# A nanobody against the ribonuclease P protein component

The surface in question, on the ribonuclease P protein component from Mycoplasmatota, is mostly helical. A long helix near the C-terminus presents charged and polar side chains, bordered by a hydrophobic stretch of another helix and by a proline and a leucine in loops.

Target sequence: MNKRYRLKRNEEIARIVRGRKRVSSPSFTLYYQKNNLKTNLYAISVGKKYGSAVERNYAKRVVREIMRPLLDVLPHVSVLIVVKEGSKTLKFLQLKEELTQLINQINQKINIEEN

Starting nanobody: EVQLQASGGGLVQAGGSLRLSCAASRSISSFFFMGWYRQAPGKQRELVASIGSSGRTLYPDSVKGRFAISRDNAENTVYLQMNSLKPEDTAVYYCNTYTLNAKSFWGQGTQVTVSS

Folding the sequences together gives this model.
Amino acid sequence: MNKRYRLKRNEEIARIVRGRKRVSSPSFTLYYQKNNLKTNLYAISVGKKYGSAVERNYAKRVVREIMRPLLDVLPHVSVLIVVKEGSKTLKFLQLKEELTQLINQINQKINIEEN
Amino acid sequence: EVQLQASGGGLVQAGGSLRLSCAASRSISSFFFMGWYRQAPGKQRELVASIGSSGRTLYPDSVKGRFAISRDNAENTVYLQMNSLKPEDTAVYYCNTYTLNAKSFWGQGTQVTVSS
């Protein structure tokens, strides 16, 4: 993962969740907040109930691969990506479609909030 | 550049049906996904249906079981079948696509009005 895009601080992650701005699908919940930084930041959360350490690390790798090109289209947001059990039954293309649609929803919601 | 033309809106009584169409200026087989959003006065624009290149569909709970998205690659058109319409479904409906090169395109809206 490119470290310049990594959301690192637990305080910042908690603030995003408390802000209650989110979009959801069967495989993911994304919490987001507009930031005042020069770049987009994200973190990936895969809970222990998801599966083994191998399964959780695989899920994180898949999400990182999907997010790499999407970071260029986000408007300076910090995003926490929660991976849910529904992702286990989907192939890479299906996961990419779901996550990309959630990113598109975030872009739409942020544009409306600026009005 | 992609141009999208939404049509099929109108006035309908509660409990009725409408079918929206979104015609694209290029092959929709090259789109990563297409979707329908709606915006009622004073509300945020919200997703009501999407269909991915794999054929997988997504719906929010507010329309699940009542709305159905489909596509016809030969006609470069995506449809939204809206059944059991409610006054709360009154909105301007927009179609949207997200291309394989990560660009998003929007059609002009079509008004749907559901009277009680």

Each candidate is made from the parent sequence, the best design so far. All structures and effects here come from computation, with none measured by experiment. Swaps are always in the nanobody, which is numbered sequentially rather than by an antibody scheme.

## 1. Phe32Leu

Swapping Phe32 for leucine in CDR1 increases predicted affinity greatly. The starting nanobody has no reliable placement, whereas this candidate settles with Leu32 against target Lys96, Glu97 and Thr100. The smaller side chain may fit the helix where a ring cannot. This becomes the parent sequence.

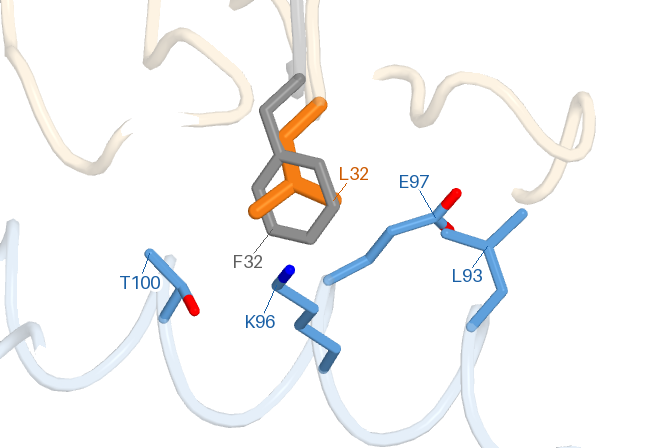
Phe32Leu beside target Lys96, Glu97 and Thr100, with the old side chain gray, the new one orange and target residues blue. Throughout, dashed lines are the polar contacts of just the one model drawn; the discussion ignores those that don't recur across predictions.

## 2. Phe33Leu and Ser53Tyr

With Phe33Leu in CDR1 and Ser53Tyr in CDR2, predicted binding is much weaker. Position 33 trades target Asn104 for Glu97. Tyr53 reaches target Leu93 and keeps the backbone hydrogen bond to Glu97, but loses the serine's side-chain bond. That loss is a plausible cause, though neither swap is isolated.

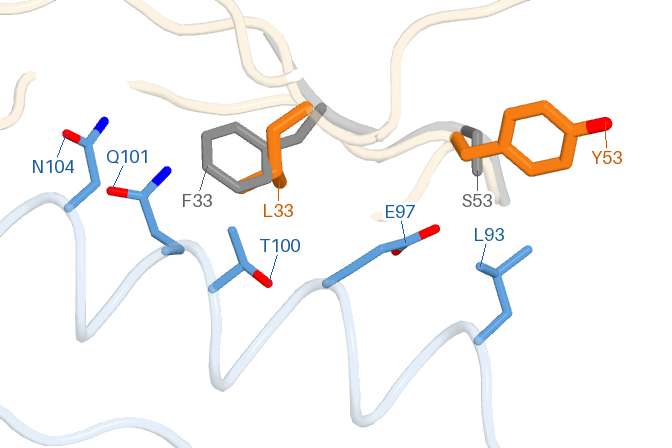
Phe33Leu and Ser53Tyr with target Leu93, Glu97, Thr100, Gln101 and Asn104.

## 3. Phe33Val and Arg56Tyr

Pairing Phe33Val with the CDR2 swap Arg56Tyr increases predicted affinity. Phe33 lies against target Thr100, Gln101 and Asn104, while valine only grazes the helix. Tyr56 keeps the arginine's contact with target Leu90, adds Gln94 and Glu98, and hydrogen-bonds to the latter. Either reduced bulk or added packing could be responsible, and both swaps carry forward.

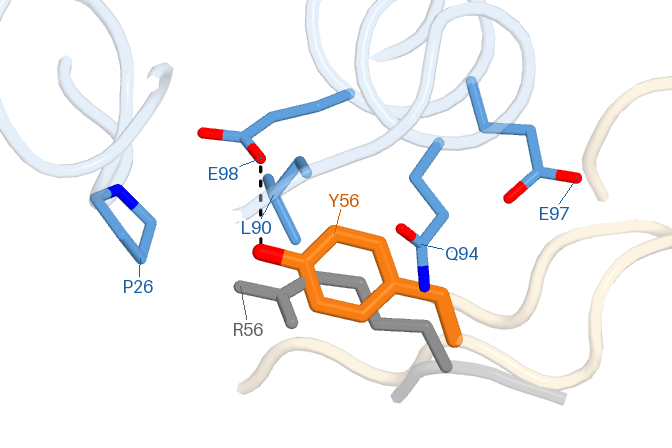
Arg56Tyr with target Leu90, Gln94 and Glu98.

## 4. Tyr98Ile

Tyr98Ile, in CDR3, makes predicted binding stronger and is kept. Both side chains rest on target Thr100 and Asn104, so the benefit may lie in how the neighbours settle. Nanobody Val33 now meets target Glu97 and nanobody Ser104 hydrogen-bonds to target Asn104, although nanobody Ser50 loses its bond to target Gln101.

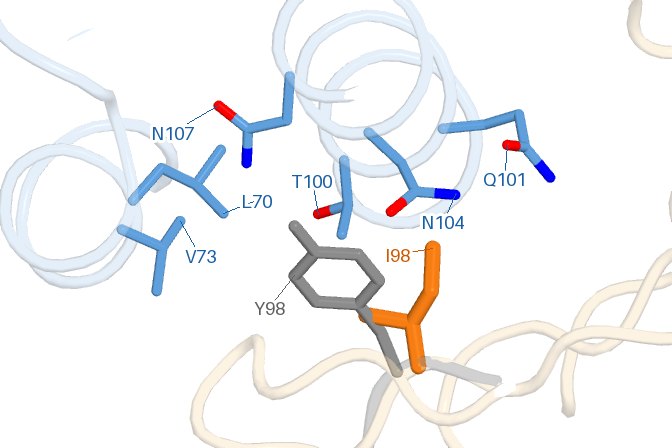
Tyr98Ile with target Thr100, Gln101 and Asn104.

## 5. Ser50Arg

Predicted affinity decreases sharply with Ser50Arg in CDR2. The serine sits against target Gln101, and with arginine there the complex cannot be modelled confidently. There is probably too little room for a long, charged side chain.

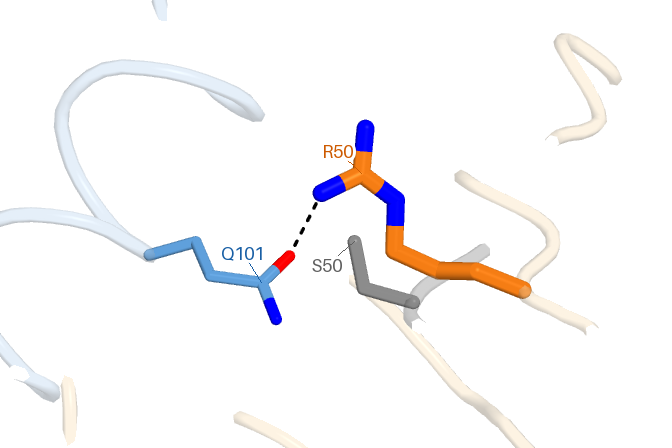
Ser50Arg beside target Gln101.

## 6. Leu58Phe

The CDR2 swap Leu58Phe weakens predicted binding. Leucine spans target Pro26 and Glu98, whereas the ring lies on Ser25 and Pro26. Bridging the loop and the helix seems more useful than extra contact around the loop.

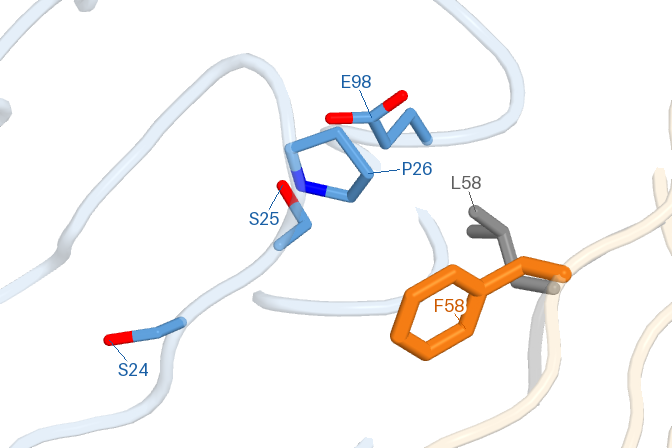
Leu58Phe with target Ser25, Pro26 and Glu98.

## 7. Gly52Arg

Gly52Arg, also in CDR2, causes a large drop in predicted affinity. Glycine just brushes target Glu97, and the arginine candidate finds no dependable placement. Despite the opposite charges, a side chain here probably stops the loop from approaching the helix.

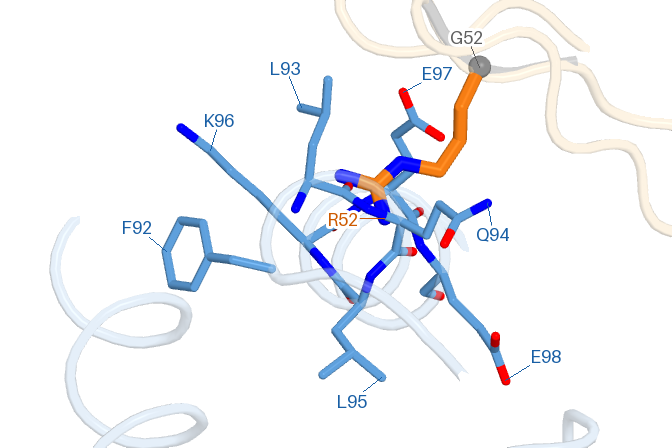
Gly52Arg laid onto the parent sequence's pose, near target Leu93, Gln94, Glu97 and Glu98.

## 8. Leu58Tyr and Ser104Trp

Combining Leu58Tyr with Ser104Trp in CDR3 leaves predicted binding far weaker. The tryptophan keeps a hydrogen bond to target Asn104 and adds packing there and on Leu70, Val73 and Thr100. Tyr58, however, gives up target Pro26 and Glu98 and scarcely reaches Ser24. That lost bridge may contribute, but the tryptophan could also be at fault.

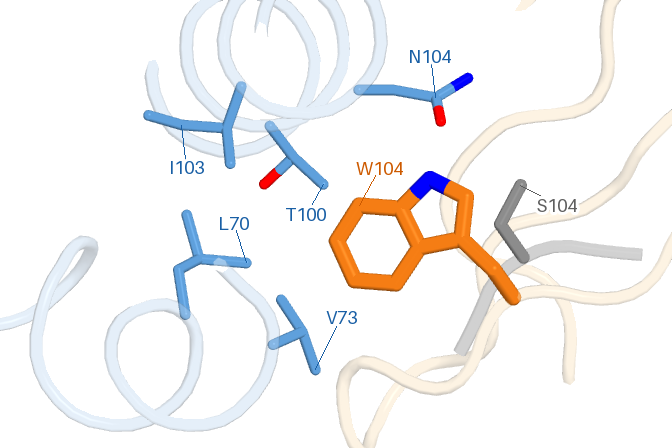
Ser104Trp with target Leu70, Val73, Thr100 and Asn104.

## 9. Ser54Trp and Ile98Thr

When Ser54Trp in CDR2 accompanies Ile98Thr, predicted affinity decreases greatly. Trp54 spreads over target Lys91, Leu93, Gln94 and Glu97 but lacks the serine's side-chain bond to Glu97. Thr98 exchanges packing on target Asn104 for a hydrogen bond. Meanwhile nanobody Tyr37, in the framework, loses its hold on target Gln101, Asn104 and Gln105. The new contacts apparently cannot repay these losses.

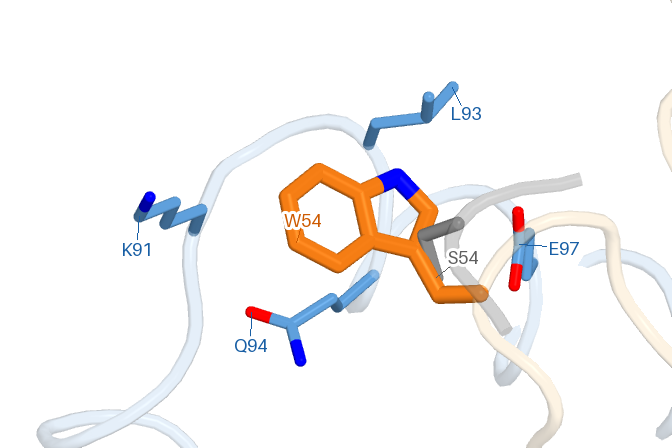
Ser54Trp with target Lys91, Leu93, Gln94 and Glu97.

## 10. Ser54Tyr and Leu58Ile

Ser54Tyr and Leu58Ile together give much weaker predicted binding. Tyr54 stays on target Leu93 but loses the backbone and side-chain bonds to Glu97, while Ile58 keeps target Glu98 and leaves Pro26. The missing hydrogen bonds look the likelier cause, though this pair cannot establish that.

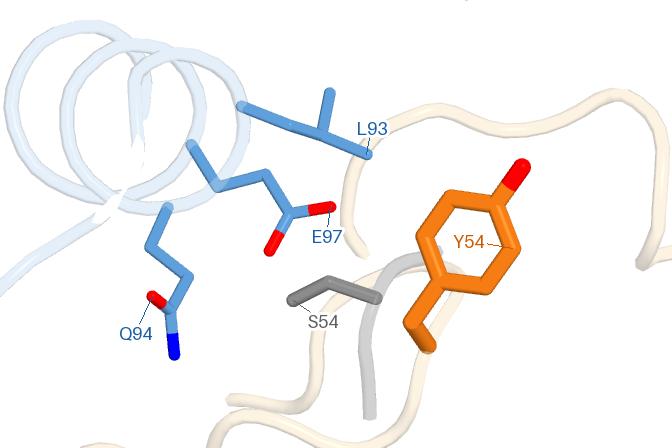
Ser54Tyr with target Leu93, Gln94 and Glu97.

## 11. Ser54Arg

Ser54Arg lowers predicted affinity steeply. Arginine could in principle pair with target Glu97, yet the model no longer places the nanobody with confidence. Charge seems a poor substitute for the serine's close hydrogen bonding.

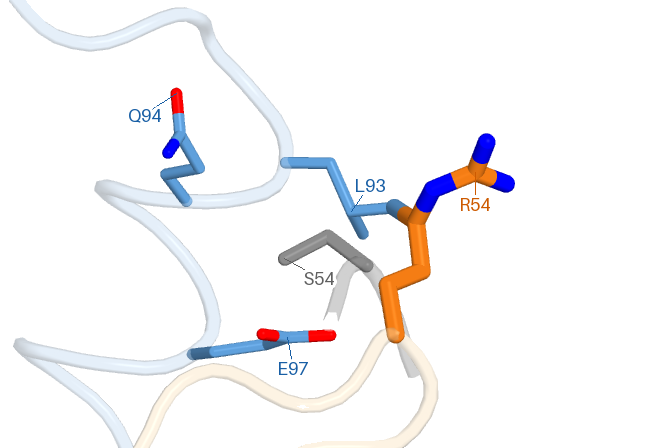
Ser54Arg near target Leu93, Gln94 and Glu97.

## 12. Ser54Val

With Ser54Val, predicted binding is weaker. Valine still touches target Leu93, but the hydrogen bonds to Glu97 disappear. Since even a compact replacement carries a cost, the hydroxyl itself probably matters.

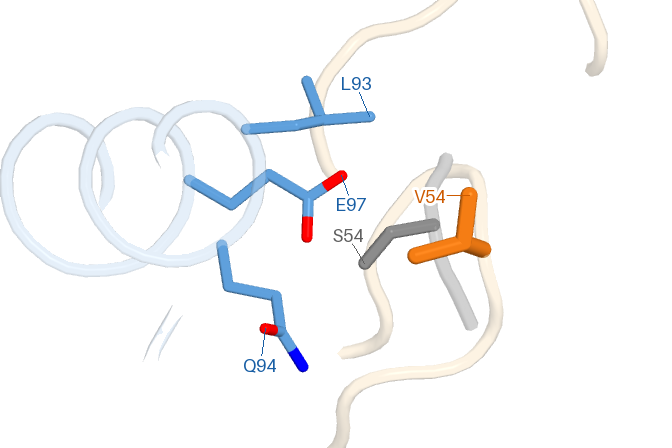
Ser54Val beside target Leu93, Gln94 and Glu97.

## 13. Tyr56Arg

Tyr56Arg restores the original residue and leaves predicted affinity essentially unchanged. Arginine keeps target Leu90 and Gln94 and replaces the hydrogen bond to Glu98 with a salt bridge. This hints that Phe33Val drove the gain in candidate 3, although the background now differs. The parent sequence retains tyrosine.

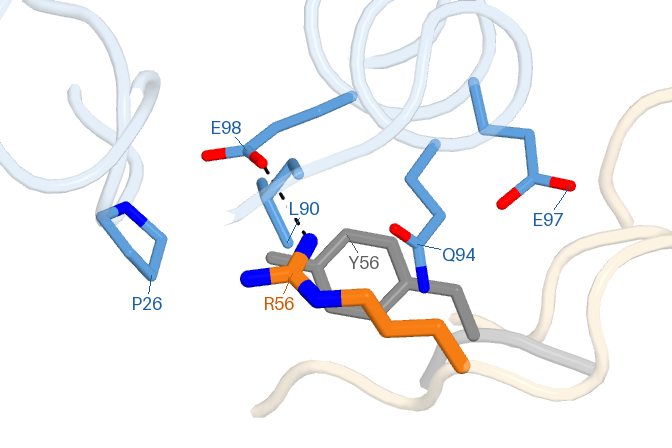
Tyr56Arg with target Leu90, Gln94 and Glu98.

## 14. Ile98Val and Ala102Leu

Two CDR3 swaps, Ile98Val and Ala102Leu, strengthen predicted binding. Val98 preserves the packing on target Thr100 and Asn104. Where Ala102 touches target Val73, leucine reaches Pro69 and Leu70, a suitably hydrophobic patch. Nanobody Ser50 also regains its bond to target Gln101. The contributions cannot be separated, and both swaps enter the parent sequence.

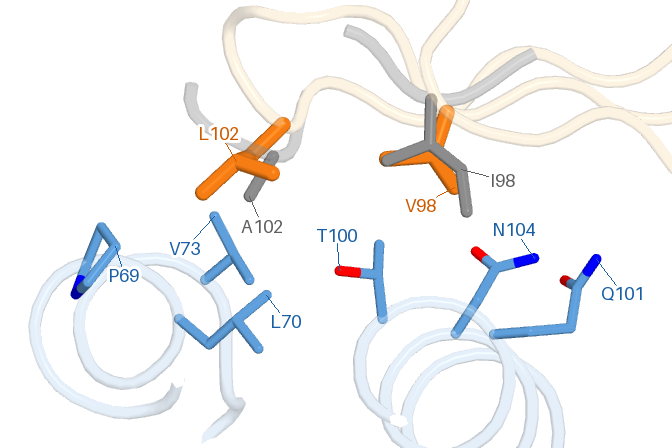
Ile98Val and Ala102Leu with target Pro69, Leu70, Val73, Thr100 and Asn104.

## 15. Val33Gln and Gly35Lys

Introducing Val33Gln and Gly35Lys into CDR1 decreases predicted affinity markedly. Val33 rests on target Glu97 and Gly35 skims target Gln101, but after the swaps no trustworthy arrangement emerges. The longer polar side chains may crowd the helix or bury an unpaired charge.

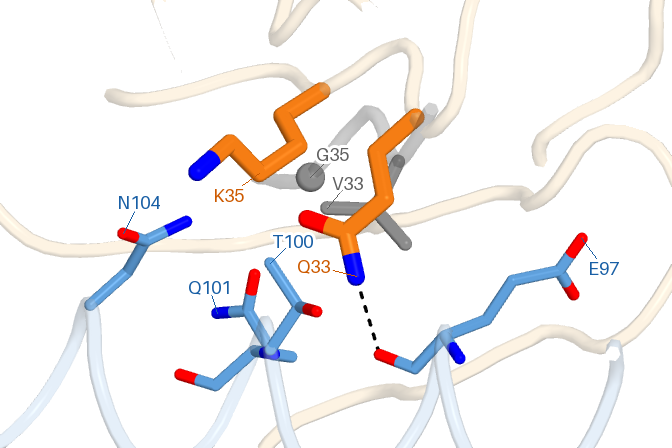
Val33Gln and Gly35Lys with target Glu97, Thr100, Gln101 and Asn104.

## 16. Leu58Ile

Leu58Ile alone makes no appreciable difference to predicted binding. Here isoleucine spans target Pro26 and Glu98 as leucine does, so either aliphatic shape appears to serve. Leucine stays.

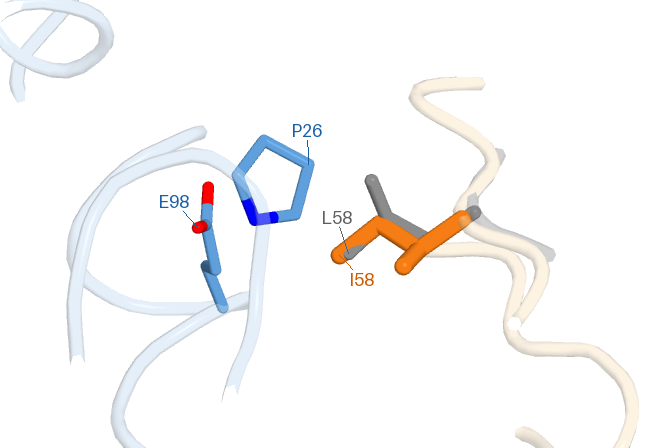
Leu58Ile with target Pro26 and Glu98.

## 17. Ser54Tyr

On its own, Ser54Tyr makes predicted binding far weaker. The ring covers target Leu93, Gln94 and Glu97, and the backbone bond to Glu97 survives, but the side-chain bond goes. The nanobody shifts, and its Tyr37 loses target Gln101, Asn104 and Gln105. Bulk at position 54 thus seems to disturb distant contacts, and could explain candidate 10.

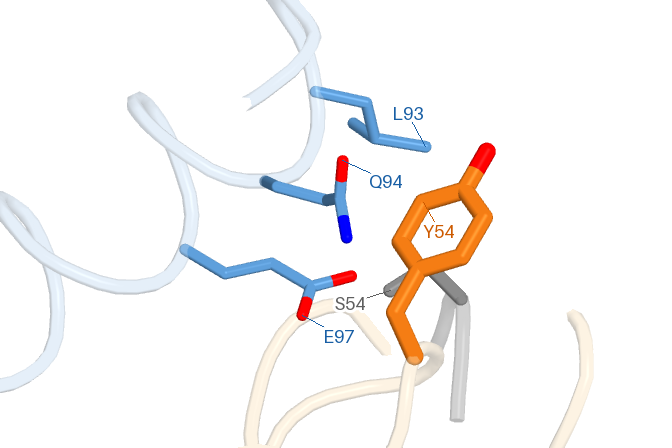
Ser54Tyr beside target Leu93, Gln94 and Glu97.

## 18. Val33Leu and Leu58Trp

For Val33Leu with Leu58Trp, predicted affinity falls substantially. Leu33 adds target Thr100 and Gln101 to its contact with Glu97, while Trp58 keeps target Pro26 but loses Glu98. Nanobody Tyr37 also parts from target Asn104 and Gln105, and nanobody Tyr56 from target Leu90. Either enlargement might wedge the surfaces apart.

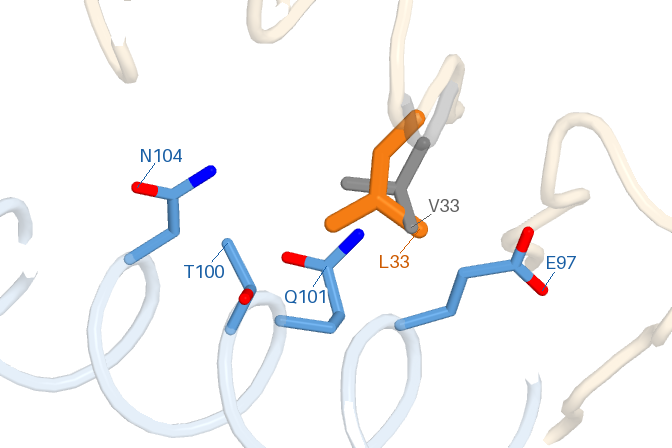
Val33Leu with target Glu97, Thr100 and Gln101.

## 19. Gly52Lys

Gly52Lys gives much weaker predicted binding. Replacing the glycine beside target Glu97 again leaves the placement uncertain. Lysine and arginine behave alike, which suggests a lack of space, although only long, positive replacements have been tried.

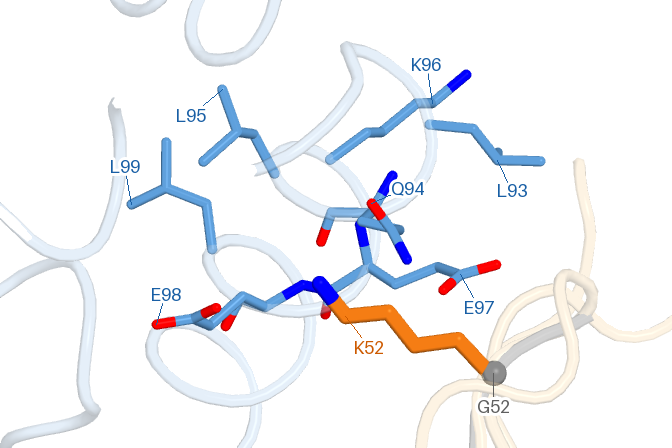
Gly52Lys laid onto the parent sequence's pose, near target Gln94, Glu97 and Glu98.

## The resulting design

Candidate 14 is the best overall, with far stronger predicted binding than the start and a confidently modelled interface. It carries Phe32Leu, Phe33Val, Arg56Tyr, Tyr98Val and Ala102Leu.

Final nanobody: EVQLQASGGGLVQAGGSLRLSCAASRSISSFLVMGWYRQAPGKQRELVASIGSSGYTLYPDSVKGRFAISRDNAENTVYLQMNSLKPEDTAVYYCNTVTLNLKSFWGQGTQVTVSS

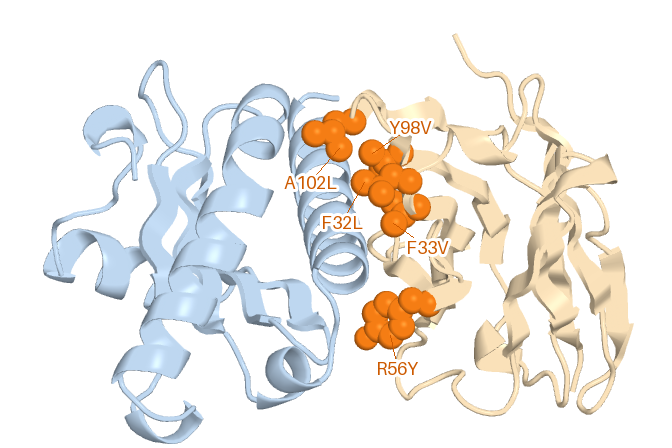
The final complex, with the target pale blue, the nanobody pale orange and side chains that differ from the start as orange spheres.

## What this target wants

The predictions favor a close fit along the target's long helix. Nanobody Ser53 and Ser54 hold target Glu97 through backbone and side-chain hydrogen bonds, with Gly52 alongside. Farther along, nanobody Tyr37 and Ser50 bond to target Gln101, and nanobody Tyr37, Asn96 and Ser104 to target Asn104. Framework Gln44, Arg45, Leu47 and Trp106 extend the interface to target Gln105, Gln108 and Lys109, though no swap tests them.

Around this polar core, the models prefer aliphatic side chains on the nanobody: leucine at 32, valine at 33, valine at 98 together with leucine at 102, and leucine or isoleucine at 58. Position 56 accepts tyrosine or arginine, each able to reach target Leu90 and bond to Glu98.

The predictions disfavor long, positive side chains at nanobody positions 50 and 52, aromatic rings at 58, and every tested replacement of Ser54. Extra packing does not improve predicted binding in any candidate that sacrifices a hydrogen bond to target Glu97.